The binder, a nanobody, covers a largely helical surface near the N terminus of phospholipase A2 AP-PLA2-I from Acanthaster planci, where aromatic and aliphatic side chains lie beside a lysine and several polar loop residues. All structures and binding outcomes described here are computed predictions, not measurements.

Target sequence: NLYQFGKMVMCLGNLNVLEGLEYNGYGCYCGRGGKGTPLDDTDRCCKQHDECYERATDEMGCWSIETYATTYDYTKSKVSGKCTIKCKLESDYSRFTIRKKCKAFICECDRIGAQCFADKRSTFNRSLISYTKDKC

Starting nanobody sequence: QLQLVESGGGLVQPGGSLRLSCEASGFTVSLFVMAWYRQAPGKQRELVAAIDSDGETGYADSVKGRFTISRDNAKNTVYLQMNSLRPEDTAIYYCAKEMLFLYHPGKTYWGKGTPVTVSS

Folding the sequences together gives this model.
């Protein structure tokens, strides 16, 4: 779910809660839906993450609400200050777990997106926080 | 019906302290990210401090070491302890319920604000 995604973003990027909130409404794509050319690498991370959720609904048979609300299983560990995120594989879910294909896929969308944000943090531009979508 | 009611603002001398309170109704504060924002005249509203459901906190650089966000789950209330206040801390302070995330559907819910004036 979106809270779990936020925790991944903070762990992988070594960000506090306030810095995690800075991604809300960033650029043209860091928000539901988007258009135009991504403004920078962080905005491209958001576009790619949006596209991953579209694959969940279009290719994996997931419901749109699952991309935001399903609770998946993952592990978060910090060793020597380095965060590692590992999504539970579909095959490792209990046979009684429903929608586990979507849980596993959506978790990977979130992990990859969070890693993208961490990899691109050095070019994060505070002037793009809460960007006006009309300019896209 | 969701409500956030801020209190505790006022006029204070530089170096003084204030404790802002944000009482929530219609939801449980410990299940969400709660934040304090401030807005000085003619400026954009800026994020000052946040606390998540796990109790982890974050602060803007301009207030680190001087401001402390906390919550009291029994009172469903979030606090901002502001110490060593400076004239540049003068603003209207807003409590907010945040979705930790990039995406709607969750909108930020705002309180009505409580003014803080630090006289030079």
């Amino acid at each position: 779910n979106l809270y779990q995604f936020g925790k991944m973003v903070m762990c992988l990027g070594n960000l506090n809660v306030l810095e995690g909130l800075e991604y809300n409404g960033y650029g043209c794509y860091c928000g539901r839906g988007g258009k135009g050319t991504p403004l920078d690498d962080t905005d491209r991370c958001c576009k790619q993450h949006d596209e991953c959720y579209e694959r969940a609904t279009d290719e994996m048979g997931c419901w749109s609400i699952e991309t935001y609300a399903t609770t998946y299983d993952y592990t978060k560990s910090k060793v020597s200050g380095k965060c590692t995120i590992k999504c539970k594989l579909e095959s490792d879910y209990s046979r009684f777990t429903i929608r586990k294909k979507c849980k596993a896929f959506i978790c990977e969308c979130d992990r990859i997106g969070a890693q993208c944000f961490a990899d691109k943090r050095s070019t994060f531009n505070r002037s793009l926080i809460s960007y006006t979508k009309d300019k896209c | 019906q969701l409500q956030l009611v801020e209190s505790g603002g006022g006029l204070v001398q530089p170096g003084g302290s204030l404790r802002l309170s944000c009482e929530a109704s219609g939801f449980t504060v410990s299940l969400f990210v709660m934040a304090w924002y401030r807005q000085a005249p003619g400026k954009q509203r800026e994020l000052v401090a946040a606390i998540d459901s796990d109790g982890e906190t974050g602060y803007a650089d301009s207030v680190k070491g001087r401001f402390t966000i906390s919550r009291d789950n029994a009172k469903n209330t979030v606090y901002l302890q502001m110490n060593s206040l400076r004239p540049e801390d003068t603003a209207i302070y807003y409590c907010a319920k945040e979705m930790l995330f990039l995406y709607h559907p969750g909108k930020t819910y705002w309180g009505k604000g409580t003014p803080v004036t630090v006289s030079s």

Residues are numbered sequentially along each chain, not by an antibody scheme. Each variant is compared with the parent sequence, meaning the best design up to that point.

Y59F, in CDR2, leaves predicted binding essentially unchanged. Tyr59 only grazes target Asn16 and Leu18, and phenylalanine does the same, so the hydroxyl appears to contribute little at this edge of the interface. The parent sequence is kept.

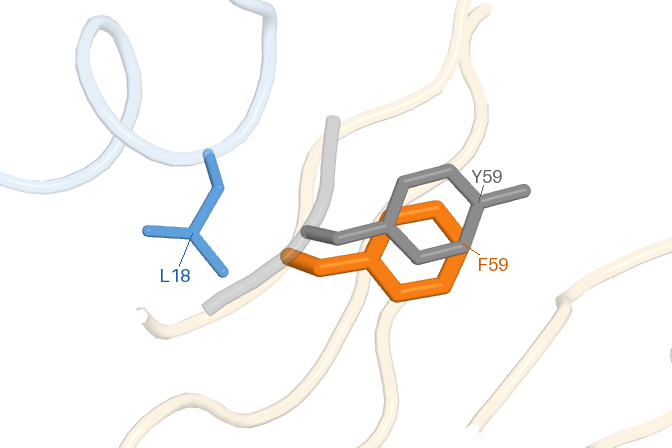
Y59F beside target Leu18, with the old side chain in gray, the new one in orange and target residues in blue. In every panel, a dashed line is a polar contact in that particular model; the text follows the consensus of the predictions, so the two can differ.

With L102F, in CDR3, predicted affinity increases. Leu102 lies against target Phe5, Tyr23, Cys30 and Phe117, and its backbone forms hydrogen bonds to Asn24 and Gly31. Phe102 keeps the three aromatic partners and adds target Val9, although the Cys30 contact and both hydrogen bonds are lost. Binder Phe101 also gains target Leu21. The larger ring probably fills this aromatic pocket better, and L102F enters the parent sequence.

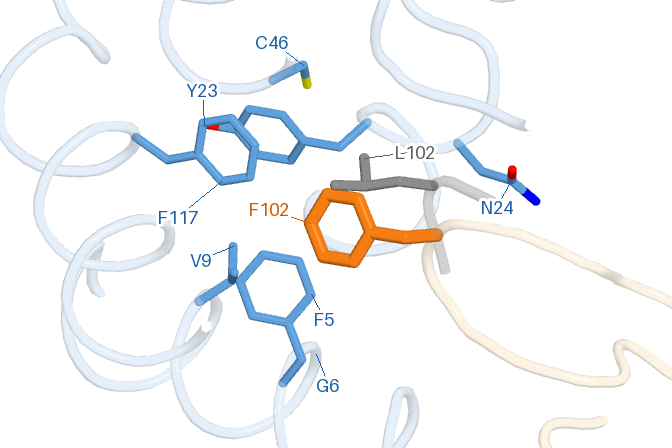
L102F among target Phe5, Val9, Tyr23, Asn24 and Phe117.

G58H, in CDR2, is predicted to diminish binding sharply. Gly58 sits just within reach of target Asn16, Val17 and Leu18, whereas the histidine variant cannot be placed reliably on the target. There may be no room for a side chain, or the backbone may need the flexibility of glycine. Gly58 is retained.

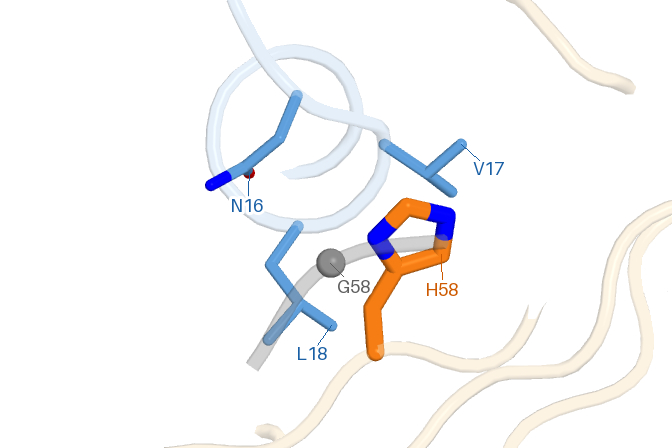
G58H with target Asn16, Val17 and Leu18.

The double replacement D52K/F102V reduces predicted binding. In CDR2, Asp52 contacts target Tyr3 and Val17 and forms a salt bridge with Lys7. Lys52 keeps only Val17, while binder Ser53 loses its hydrogen bond to Tyr3 and binder Asp54 its salt bridge to Lys7. In CDR3, Val102 reaches target Phe5 and Gly6 but gives up Val9, Tyr23 and Phe117, and binder Tyr103 picks up target Phe5, Cys30 and Cys46. Charge reversal and an underfilled pocket are both plausible causes, which this variant cannot separate. Neither replacement is kept.

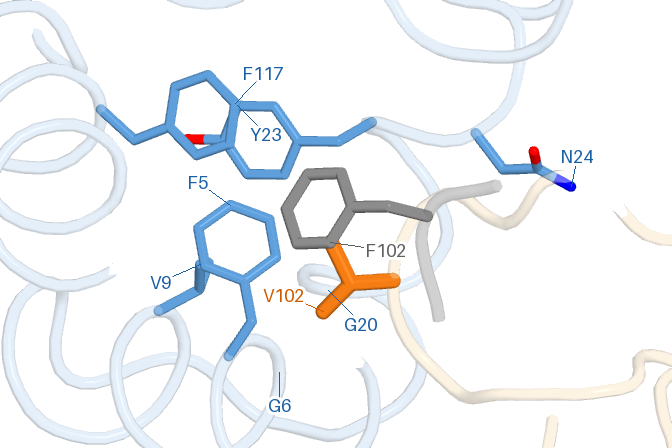
F102V with target Phe5, Gly6, Val9, Tyr23 and Phe117.

The A50F variant is much less likely to bind, by the model. The methyl group of Ala50, in CDR2, rests against target Val17, and with phenylalanine no dependable complex emerges. The ring is probably too large for this close approach, and Ala50 stays.

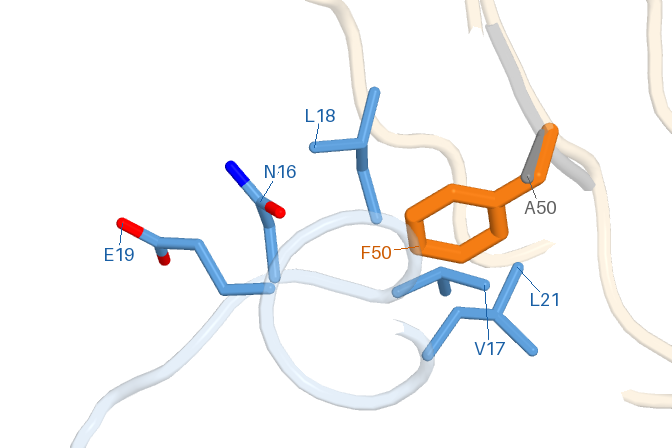
A50F laid onto the earlier design's pose, with target Asn16, Val17, Leu18, Glu19 and Leu21.

For G58P/Y59H, the predicted effect is strongly negative. The two original CDR2 residues lightly brush the target around Asn16 and Leu18, and the variant has no well-defined binding mode. Proline could distort the backbone at position 58, but a contribution from His59 cannot be excluded. The pair is discarded.

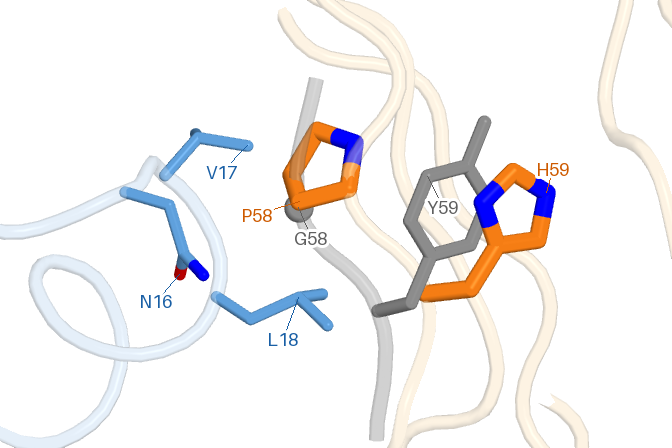
G58P/Y59H near target Asn16, Val17 and Leu18.

Predicted affinity decreases steeply with G58Y. The glancing approach of Gly58 to target residues 16 to 18 gives way to an uncertain placement of the whole nanobody. As with histidine, crowding or backbone strain is a reasonable inference, and the parent sequence stands.

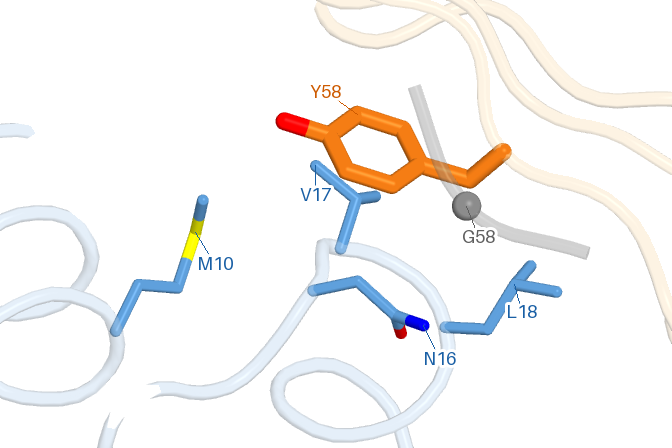
G58Y with target Met10, Asn16, Val17 and Leu18.

A50F/P105G greatly reduces predicted binding. In the parent, Ala50 touches target Val17, while Pro105, in CDR3, has no consistent partner. The variant yields no trustworthy complex and is dropped. Because A50F alone has a similar effect, little can be concluded here about position 105.

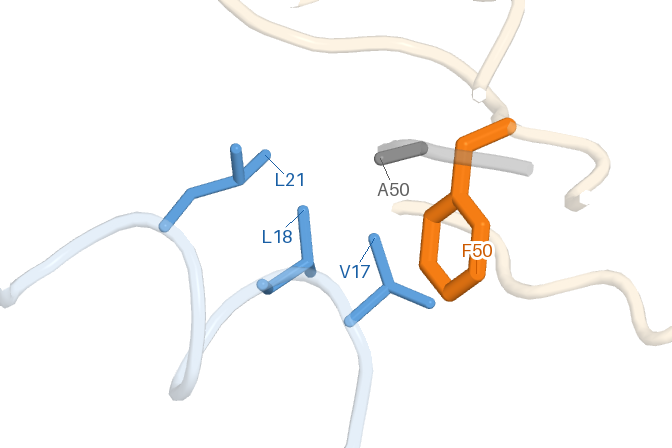
A50F beside target Val17, Leu18 and Leu21.

G58S/F101K makes the nanobody far less likely to bind, by the model. Gly58 only skims the target, but Phe101, in CDR3, lies against target Tyr3, Gly6, Met10, Val17 and Leu21, with a backbone hydrogen bond to Asn24. No reliable arrangement is found for the variant. A charged lysine should suit this hydrophobic patch poorly, yet position 58 is sensitive on its own, so either change could be responsible. Neither is carried forward.

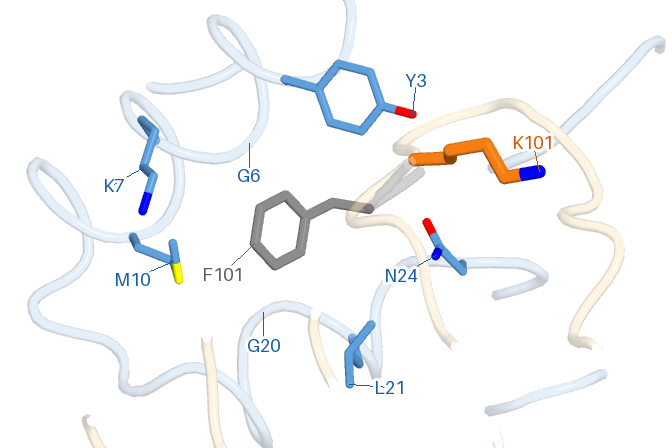
F101K among target Tyr3, Gly6, Met10, Leu21 and Asn24.

The predicted effect of E56T, in CDR2, is about neutral. Glu56 makes marginal contact with target Lys7 and Val17, and Thr56 with Val17 alone. Binder Val33 gains target Val17 and binder Ala50 gains Leu18, while binder Phe101 loses Tyr3. These shifts may offset one another, and Glu56 remains.

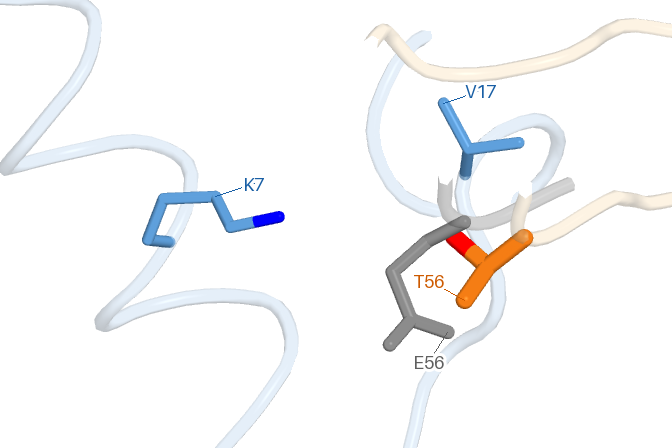
E56T with target Lys7 and Val17.

With G58W, predicted binding is severely reduced. The largest side chain now occupies the point where glycine passes close to target Asn16, Val17 and Leu18, and the model settles on no clear complex. This is consistent with limited space, and the replacement is rejected.

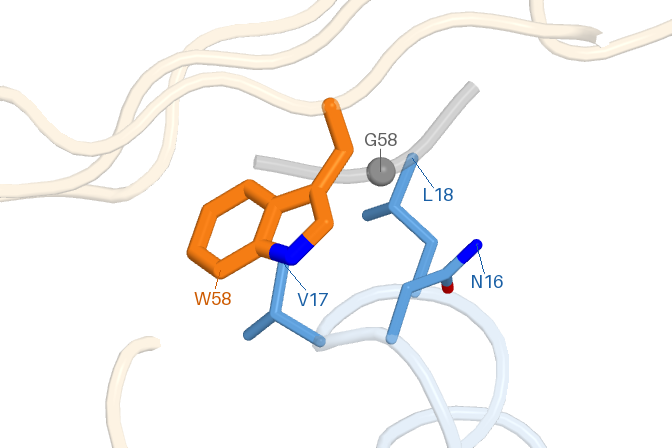
G58W beside target Asn16, Val17 and Leu18.

G58L has a strongly negative predicted effect. Leucine could in principle complement target Val17 and Leu18, which Gly58 scarcely reaches, but the variant has no convincing orientation on the target. The intolerance thus extends beyond rings, suggesting a need for the small size or backbone freedom of glycine. The parent sequence is unchanged.

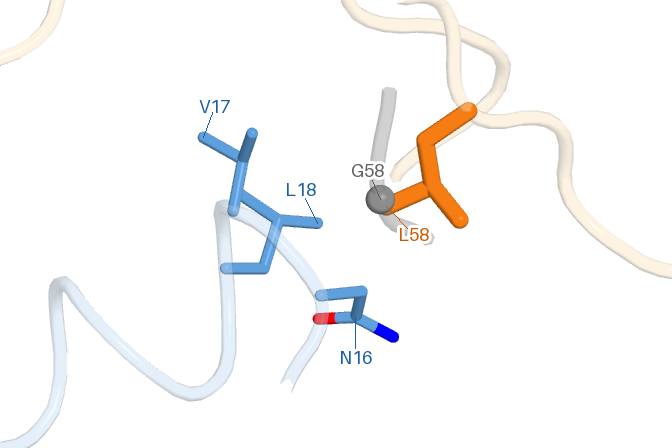
G58L near target Asn16, Val17 and Leu18.

L100G, in CDR3, is predicted to boost binding. Leu100 contacts only target Leu2 in the parent, whereas Gly100 makes a backbone hydrogen bond to target Asn24. Binder Phe101 adds target Gly20, although binder Lys107 comes close to the like charge of target Arg32. Glycine may let the loop settle more snugly, outweighing the lost side chain. L100G joins L102F in the parent sequence.

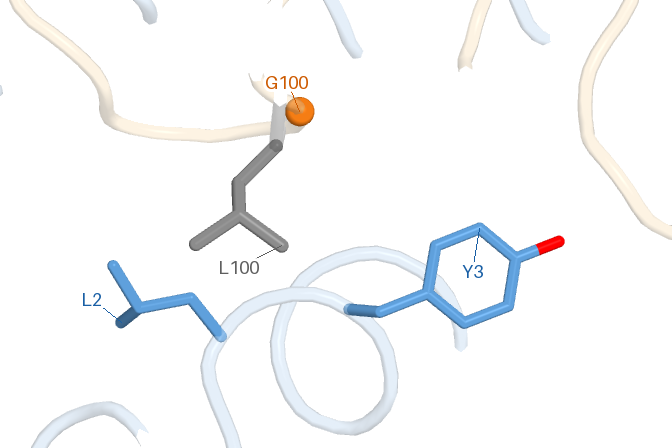
L100G with target Leu2 and Tyr3.

With P105G alone, predicted affinity decreases. In the current parent, Pro105 rests on target loop residues Asn24, Gly25 and Ser130, and glycine holds no lasting contact. The proline ring probably supplies both a packing surface and rigidity to this part of CDR3, and it is retained.

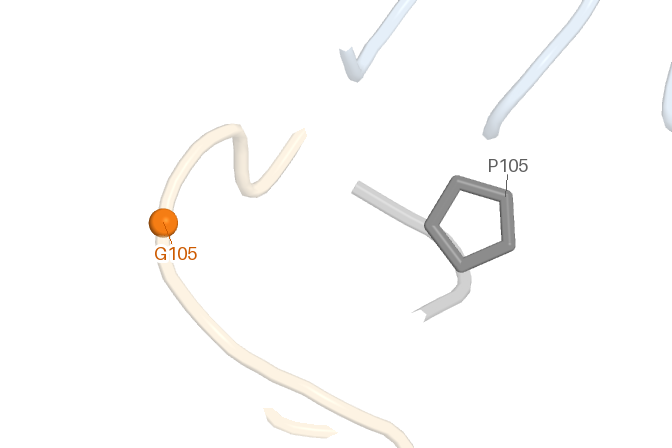
P105G, with the old binder laid onto the new pose and no target residue near enough to be drawn.

Predicted binding is improved by S53I/K107F. In CDR2, Ser53 hydrogen-bonds to target Tyr3, and Ile53 exchanges that bond for nonpolar contact with the same residue. In CDR3, Phe107 has no persistent target partner, but it removes the positive charge near target Arg32. Better packing, relief of repulsion or both may account for the gain. Both replacements are carried forward.

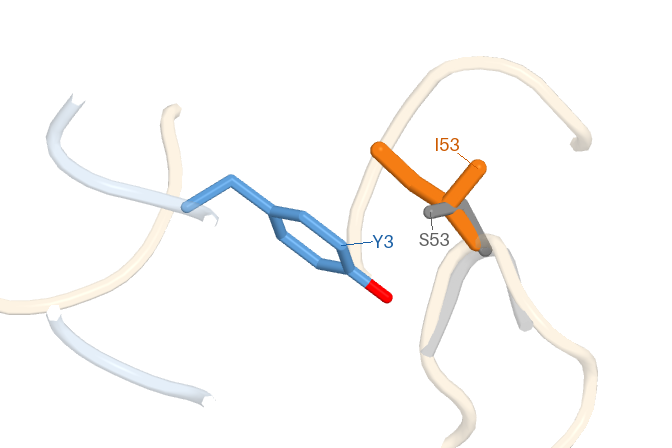
S53I beside target Tyr3.

The best design overall carries S53I/L100G/L102F/K107F. Its predicted binding is greatly improved over the start, and its interface is modelled with confidence.

Final nanobody sequence: QLQLVESGGGLVQPGGSLRLSCEASGFTVSLFVMAWYRQAPGKQRELVAAIDIDGETGYADSVKGRFTISRDNAKNTVYLQMNSLRPEDTAIYYCAKEMGFFYHPGFTYWGKGTPVTVSS

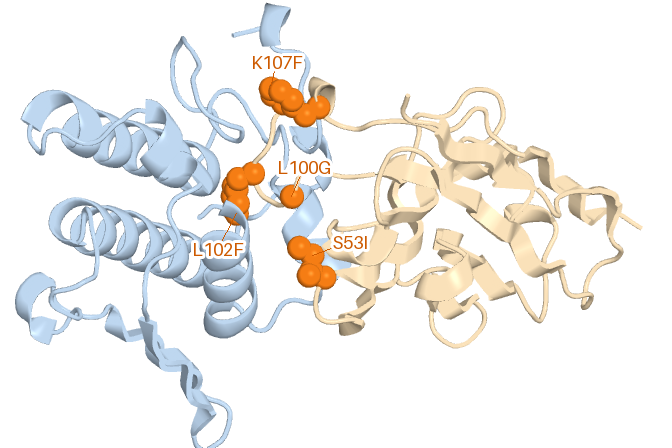
The whole final complex, with the target in pale blue, the binder in pale orange and side chains that differ from the start as orange spheres.

Against this target, the predictions favor a pair of aromatic residues in CDR3. Binder Phe101 covers target Tyr3, Gly6, Met10, Val17, Gly20 and Leu21, while binder Phe102 fills the pocket of Phe5, Val9, Tyr23 and Phe117, where it is preferred to leucine. Glycine at binder position 100 and proline at 105 support this loop, and in the final complex the backbones of Gly100 and Phe102 both hydrogen-bond to target Asn24.

In CDR2, the favored design surrounds target Lys7 with the acidic Asp52, Asp54 and Glu56, although threonine serves about as well at 56. Binder Val33, Leu47 and Glu98 cover target Leu21, and binder Tyr103 meets Leu2. A nonpolar residue at binder position 53 and an uncharged one at 107 are favored as a pair, and position 59 accepts tyrosine or phenylalanine.

The predictions argue most strongly against replacing binder Gly58 or placing a bulky ring at Ala50, both near target Val17. Lysine at binder position 52 or 101 and valine at 102 are also best avoided, though the evidence for each comes only from double replacements.